# Minibinder design against adenylate kinase

The target is adenylate kinase, an enzyme that transfers phosphate between adenine nucleotides. The site spans helices, strands and loops, and mixes nonpolar side chains with many charged ones.

Target sequence: MSNQTNSGLDLVLLGAPGSGKGTQAKQLSQQLELQHVATGDLFRENLKNNTELGQLAKTFMDKGELVPDDVTQKMVKERLSRPDISNGFILDGFPRTLPQAEALTEILKGLDRKLKGVLYINVSDEEIVQRLSGRLICRSCQTPFHLEFNPPAKEGECDSCGGELYQRDDDNPKTVHNRLDTYHKQTSPLINYYKTMGVLAEIKGEGDMDAITDEMMKVVRKL

Starting binder, 63 residues: QESIRELIFKALVYGDEEAYKELKKRIKNLDEEEKKEFAKKFFNIAEAFDDEEVMDIFEALMQ

Predicted complex (target, then binder):
Amino acid sequence: MSNQTNSGLDLVLLGAPGSGKGTQAKQLSQQLELQHVATGDLFRENLKNNTELGQLAKTFMDKGELVPDDVTQKMVKERLSRPDISNGFILDGFPRTLPQAEALTEILKGLDRKLKGVLYINVSDEEIVQRLSGRLICRSCQTPFHLEFNPPAKEGECDSCGGELYQRDDDNPKTVHNRLDTYHKQTSPLINYYKTMGVLAEIKGEGDMDAITDEMMKVVRKL
Amino acid sequence: QESIRELIFKALVYGDEEAYKELKKRIKNLDEEEKKEFAKKFFNIAEAFDDEEVMDIFEALMQ
């Protein structure tokens, strides 16, 4: 608010399941002092506070139906209209479809704002399959491990509490590939849309997590 | 008695630990077709949230 000409470091974060998107969103928002706007949090807040949009969303959920895009778009519009995002934001979990991306463009236009960047964390399908297929979780304390990247000191035993470690059933390679195929079908139009707008920045999401954060920070500082 | 849908809603929206425990209990008694129906209901509700925690919760429930 104190610097209107430099406000609007407005960012979108894209990434497949297992890409580390959530971790990077938190790191960037903390280091850049931006509001992290996650659609999951918006839904939880509207539902908990019983807002008009929360009540409407709940009507669809009670029927076993997907919440329509326009309800989600209205929640995002309301959130981005608040004064606390005047310096910018990192939007996470929206858009997920081309109509949602087009709606975001119109929402920002109505607020006299523009996206500075869409950060796409690109991780190969092979790397994602490896990340998800090796995950272990402690049954007792929920501490995560990975057979390759963060193995327990003793096989099958949690380093923190001594509890039993288990592997999720849905982490098998075939199931993970199916989830990735669905993601790619939904995301390809988004990538092309933002590339055509000249705001897409692709970040290689493989390797050391801190190095990925540093690369993202370098990209954001040049915007 | 609360439906599976109401329990999913409480677990995902309010972080209700008792709803989570009850879901895990009921899922143990489901056959394969009923587990498919559960997954469908779960992801209809969870789709709105689109975060990795939701996926972890689903996978832990199905164990």

All structures and outcomes here come from computational prediction, not measurement. Each round mutates the reference, the best binder so far, and is compared with it.

## 1. Q63L

The Q63L mutation is predicted to leave the interaction with the target about the same. It makes the binder's terminal loop residue nonpolar, but neither version is placed reliably on the target. The starting design remains the reference.

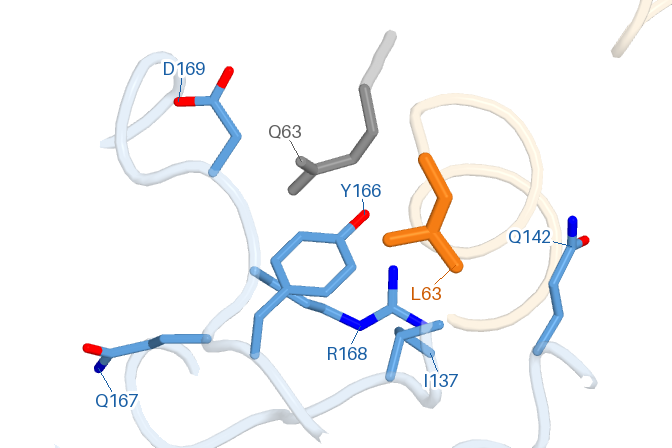
Q63L, with the old side chain gray, the new one orange, and target residues I137, Q142 and Y166 to D169 blue. Dashes in these pictures mark polar contacts in a single prediction; the text counts only contacts that most of the models share.

## 2. E47S

With E47S installed, the binder is expected to prove roughly equivalent. Removing this charge from helix 3 leaves the binding mode unresolved, and the mutation is not kept.

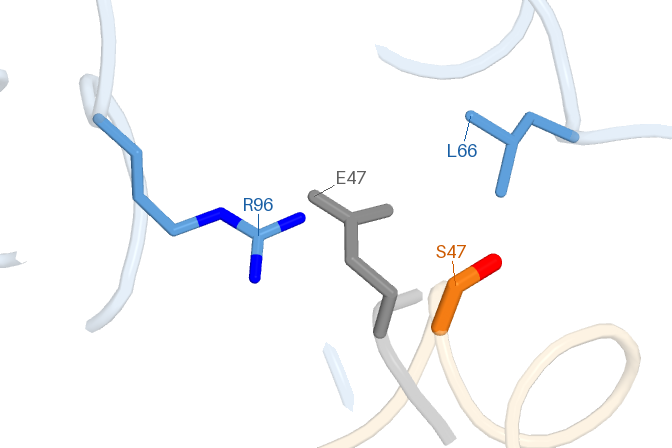
E47S with target residues L66 and R96.

## 3. F49Q

If F49Q is applied, predicted binding goes down. A polar amide replaces an aromatic ring on helix 3, which may remove useful nonpolar surface, although there are no dependable contacts to confirm this. F49 stays.

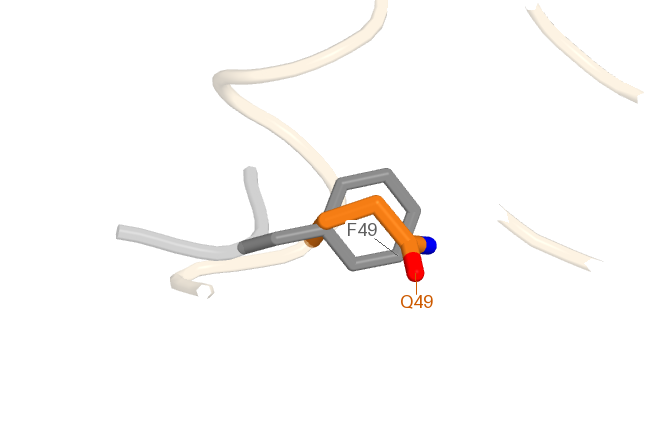
F49Q, with the old binder laid onto the new pose and no target residue near enough to draw.

## 4. E47V

Versus the reference, E47V is predicted to bind worse. Serine is tolerated here, so charge loss alone is an unlikely cause. Branched valine may suit the helix poorly, but no reliable complex is available to explain the result. The reference is unchanged.

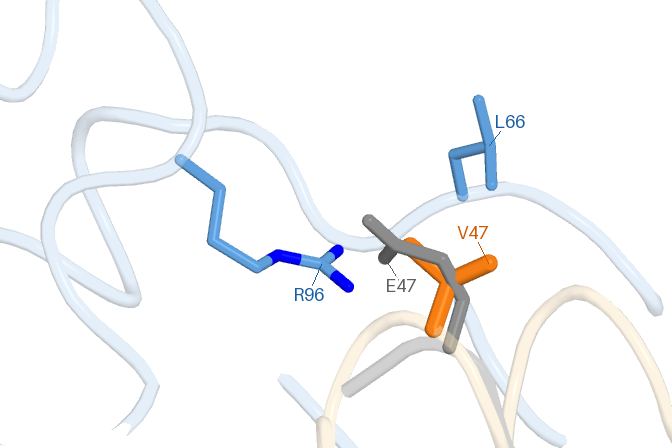
E47V with target residues L66 and R96.

## 5. R5L, I45T and I57Y

Under R5L, I45T and I57Y, the modelled interface becomes stronger, and the binder now takes a defined position. L5 on helix 1 lies against target K63 and G64, T45 on helix 3 against target M61, and Y57 on helix 4 against target Q142.

Removing arginine near target K63 may relieve repulsion, but no single mutation can be credited. All three carry forward in the new reference.

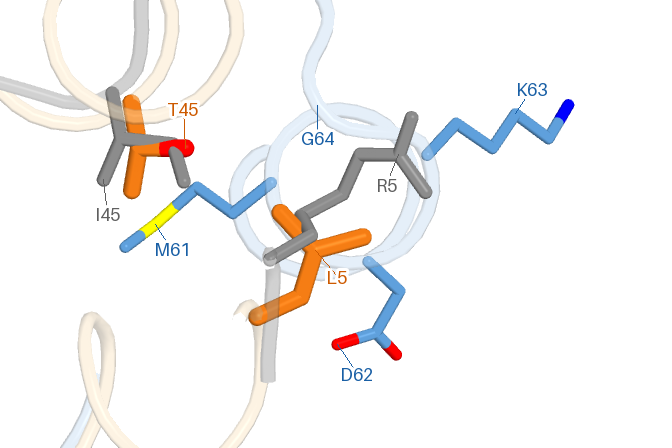
R5L and I45T with target residues M61 to G64.

## 6. F49I

For the binder in complex with the target, F49I is predicted to reduce affinity greatly. In the reference, F49 nestles among target G40, F43, R44 and M61, with a hydrogen bond between its backbone and that of G40. The variant has no reliable placement, suggesting that a smaller, branched hydrophobe cannot fill the ring's space. F49 is retained.

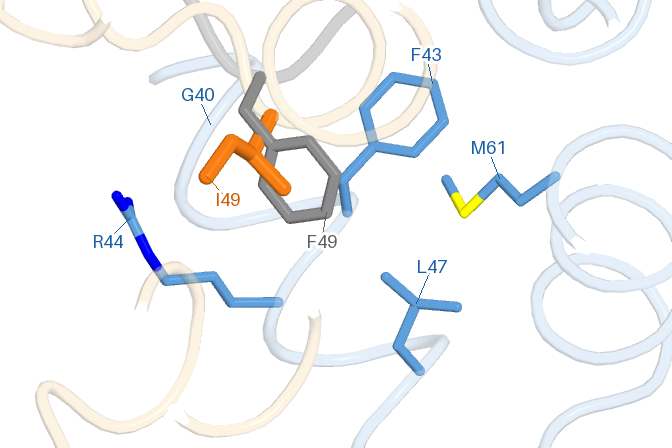
F49I with target residues G40, F43, R44, L47 and M61.

## 7. L5V, L12F and D51H

Together, L5V, L12F and D51H greatly weaken the predicted interaction. In the reference, L5 meets target K63 and G64, the backbone of L12 on helix 1 hydrogen-bonds to target R44, and loop residue D51 forms a salt bridge with that arginine.

The variant loses its defined position and is dropped. Removal of the charge pair may contribute, but cannot be separated from the size changes on helix 1.

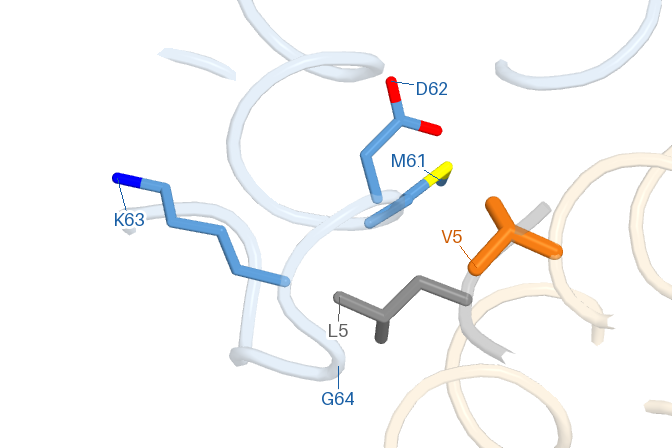
L5V with target residues M61 to G64.

## 8. V13M, F49H and D56N

With V13M, F49H and D56N installed, the binder is expected to prove far inferior. Beforehand, V13 on helix 1 contacts target L47 and K48, F49 sits against target F43 and M61, and D56 on helix 4 forms salt bridges with target R135 and R168.

Afterwards, the binding mode is uncertain. A more polar ring at 49 and a neutral amide at 56 are both plausible causes. None of the mutations is kept.

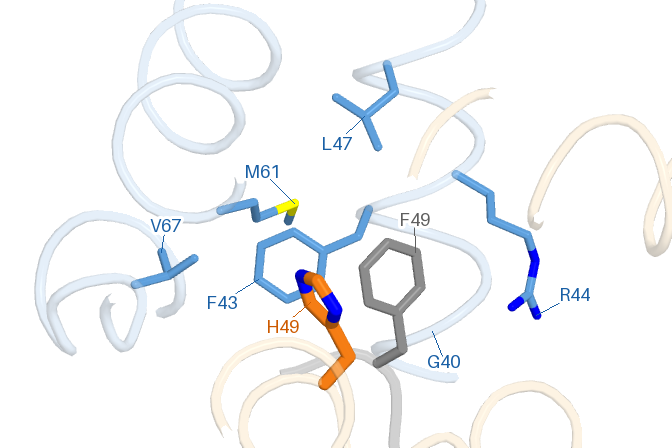
F49H with target residues G40, F43, R44, L47, M61 and V67.

## 9. D56Q

If D56Q is applied, computed binding goes down. Glutamine keeps the backbone hydrogen bond to target R168, hydrogen-bonds to target R135 and rests against target L132 and R179, but the salt bridges disappear. Neutral contacts apparently cannot replace a negative charge among these arginines, and D56 stays.

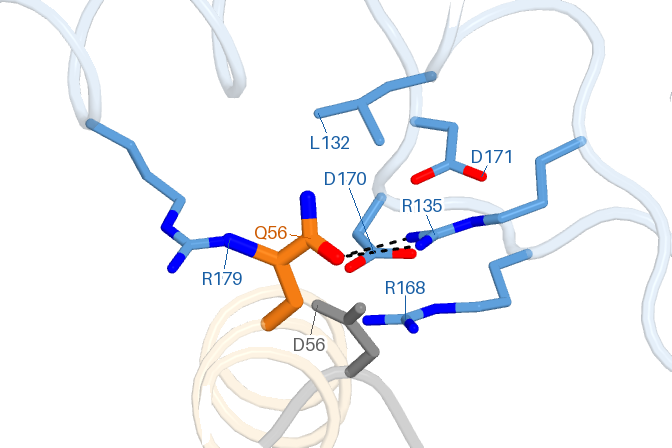
D56Q with target residues including L132, R135, R168 and R179.

## 10. Y14D

Versus the reference, Y14D is predicted to bind worse. Tyrosine on helix 1 lies along target K48, which the short aspartate only grazes despite its complementary charge. Binder L5 gains contact with target D62, but binder D50 leaves target G93 and binder E59 loses its salt bridge to target R179. Reach and packing surface seem to matter more than charge here, and Y14 stays.

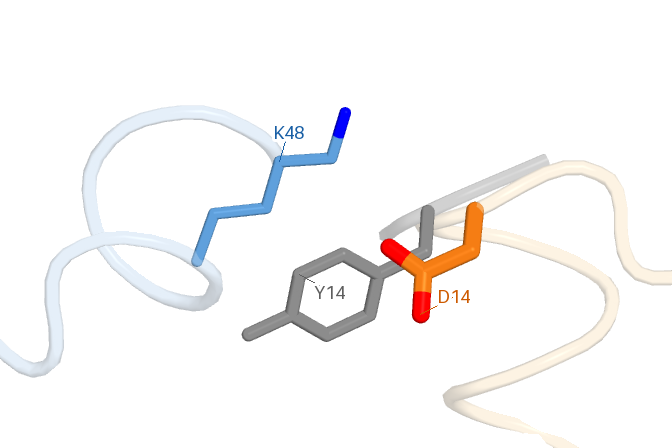
Y14D with target residue K48.

## 11. A48E, F49I and Y57T

Under A48E, F49I and Y57T, the modelled interface becomes much weaker. In the reference, A48 on helix 3 fits against target F43 and V67, next to binder F49, while Y57 meets target Q142. The variant cannot be placed with confidence and is discarded.

Glutamate seems ill suited to that nonpolar patch, but F49I alone causes a large loss, so the other mutations cannot be judged.

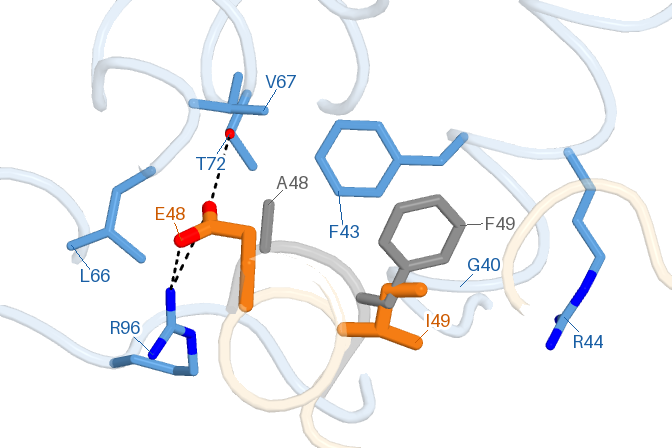
A48E and F49I with target residues including G40, F43, R44 and V67.

## 12. F43V

In the complex, binder mutation F43V is predicted to reduce affinity. Neither side chain at this helix 3 position touches the target consistently, so direct contacts do not explain the loss. Elsewhere, binder E59 loses its salt bridge to target R179, and binder D50 is no longer close to the like-charged target D92. The ring may support the binder's own fold, and it is retained.

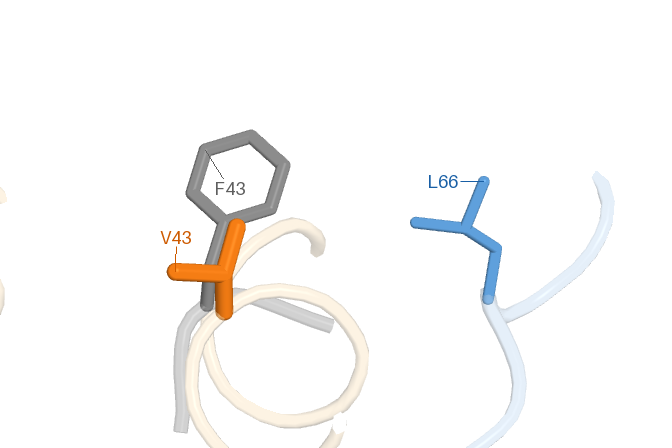
Binder F43V with target residue L66.

## 13. F9A

F9A is predicted to weaken the interaction severely. The ring on helix 1 covers target L47, K58 and M61, whereas the alanine variant has no settled position. F9 therefore appears to be a hydrophobic anchor, and it stays.

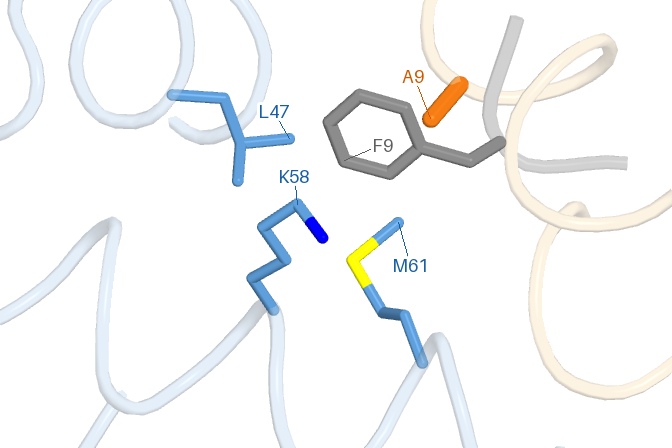
F9A with target residues L47, K58 and M61.

## 14. N44E

With N44E installed, the binder is expected to be far poorer. N44 on helix 3 hydrogen-bonds to the backbone of target G64 and lies along the loop through L66. Glutamate is longer and cannot donate a side-chain hydrogen bond, and target E65 may repel it, which could explain why no dependable complex remains. The reference stands.

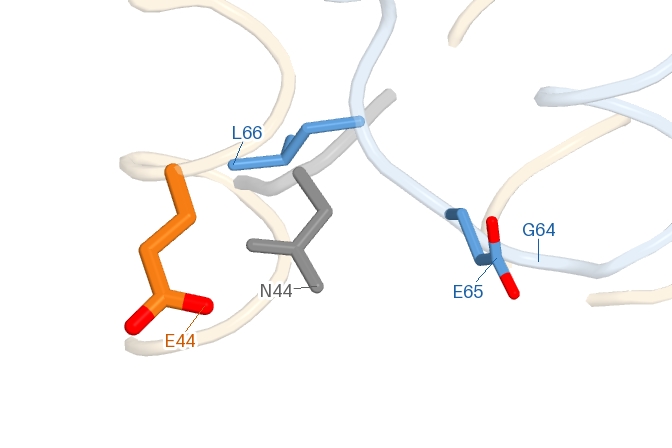
N44E with target residues G64, E65 and L66.

## 15. E47H, F49E and Y57F

If E47H, F49E and Y57F are applied, predicted binding falls sharply. In the reference, E47 touches target L66 and forms a salt bridge with target R96, F49 occupies its largely nonpolar patch, and Y57 meets target Q142.

The variant's placement is unresolved, and it is dropped. A penalty for removing F49 would fit earlier rounds, although this round does not isolate it.

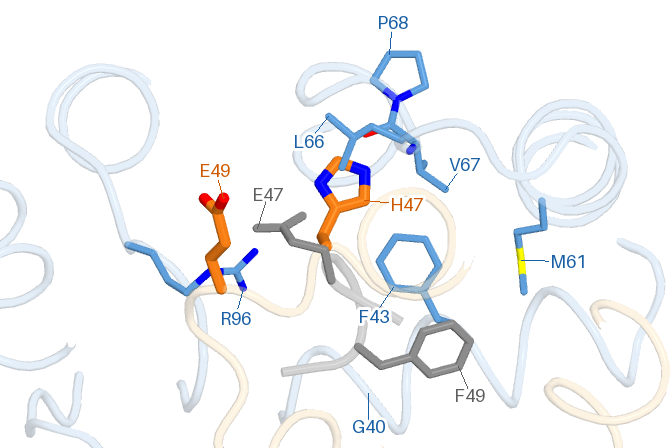
F49E and E47H laid onto the earlier design's pose, with target residues including F43, M61, L66 and R96.

## 16. A60S

Versus the reference, A60S is predicted to bind far better. Alanine on helix 4 only brushes target I137, Y166 and R168, whereas serine sits against target D170 and the binder shifts position.

Binder L5 gains contact with target D62, T45 hydrogen-bonds to the backbone of target M61, and the F49 backbone bonds to target R44. Binder N44 leaves target E65, while E47 gives up its contact with target L66 and its salt bridge to target R96.

A small polar residue may suit this charged region, but the gain probably reflects the wider rearrangement. This variant becomes the reference.

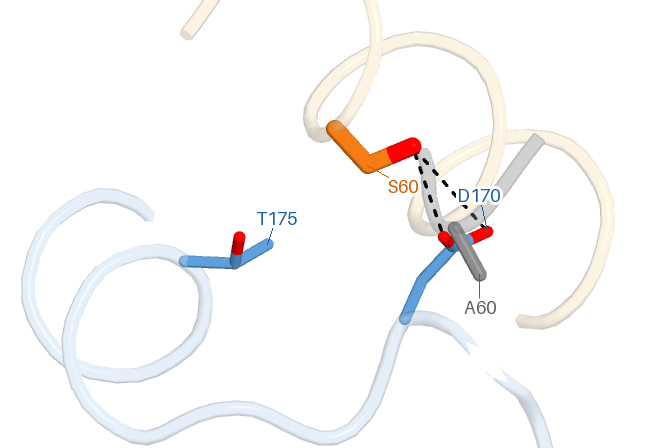
A60S, with the old binder laid onto the new pose, beside target residues D170 and T175.

## 17. L5M, F9M and V13L

Under L5M, F9M and V13L, the modelled interface becomes weaker. On helix 1, M5 keeps the contact with target D62, and L13 adds target R44 to L47 and K48. M9, however, loses target K58 and M61 and scarcely reaches L47. Binder M55 and E59 gain contacts with target R179 and N178, respectively.

Loss of the F9 ring is a likely cause given round 13, though it is not isolated here. The mutations are not kept.

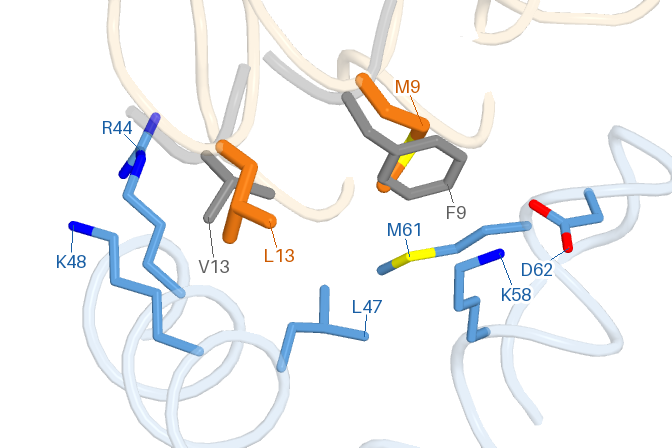
V13L and F9M with target residues R44, L47, K48, K58, M61 and D62.

## The resulting design

The best design comes from round 16 and carries R5L, I45T, I57Y and A60S. It is predicted to bind far better than the start, with a confidently modelled interface.

Final sequence: QESILELIFKALVYGDEEAYKELKKRIKNLDEEEKKEFAKKFFNTAEAFDDEEVMDYFESLMQ

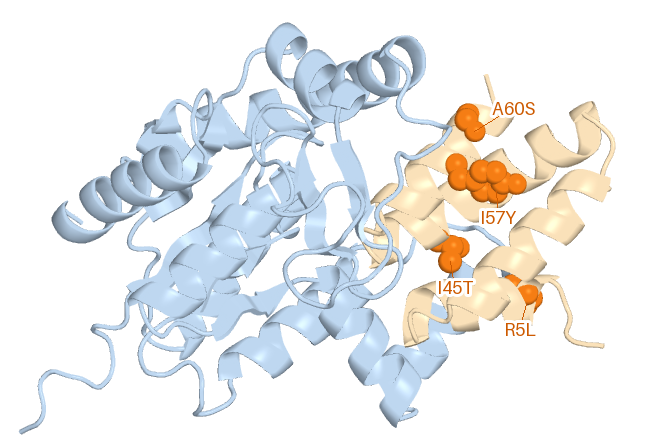
The final complex, with the target pale blue, the binder pale orange and side chains that differ from the start as orange spheres.

## What the target favors in a binder

The predictions favor phenylalanine at binder positions 9 and 49, covering the target surface around F43, L47 and M61. Nearby, they favor the large Y14 against target K48 and the neutral amide of N44 at the backbone of target G64.

On helix 4, they favor a negative D56 among target R135, R168 and R179, and a small polar S60 beside target D170. Binder E52 also pairs with target R135, but is untested. Binder L5, T45 and Y57 are supported only as a group.

The predictions argue against replacing either phenylalanine anchor, neutralizing D56, putting acids at binder positions 14 or 44, and using valine at binder position 47. They also disfavor shrinking binder F43, even though it makes no lasting contact with the target.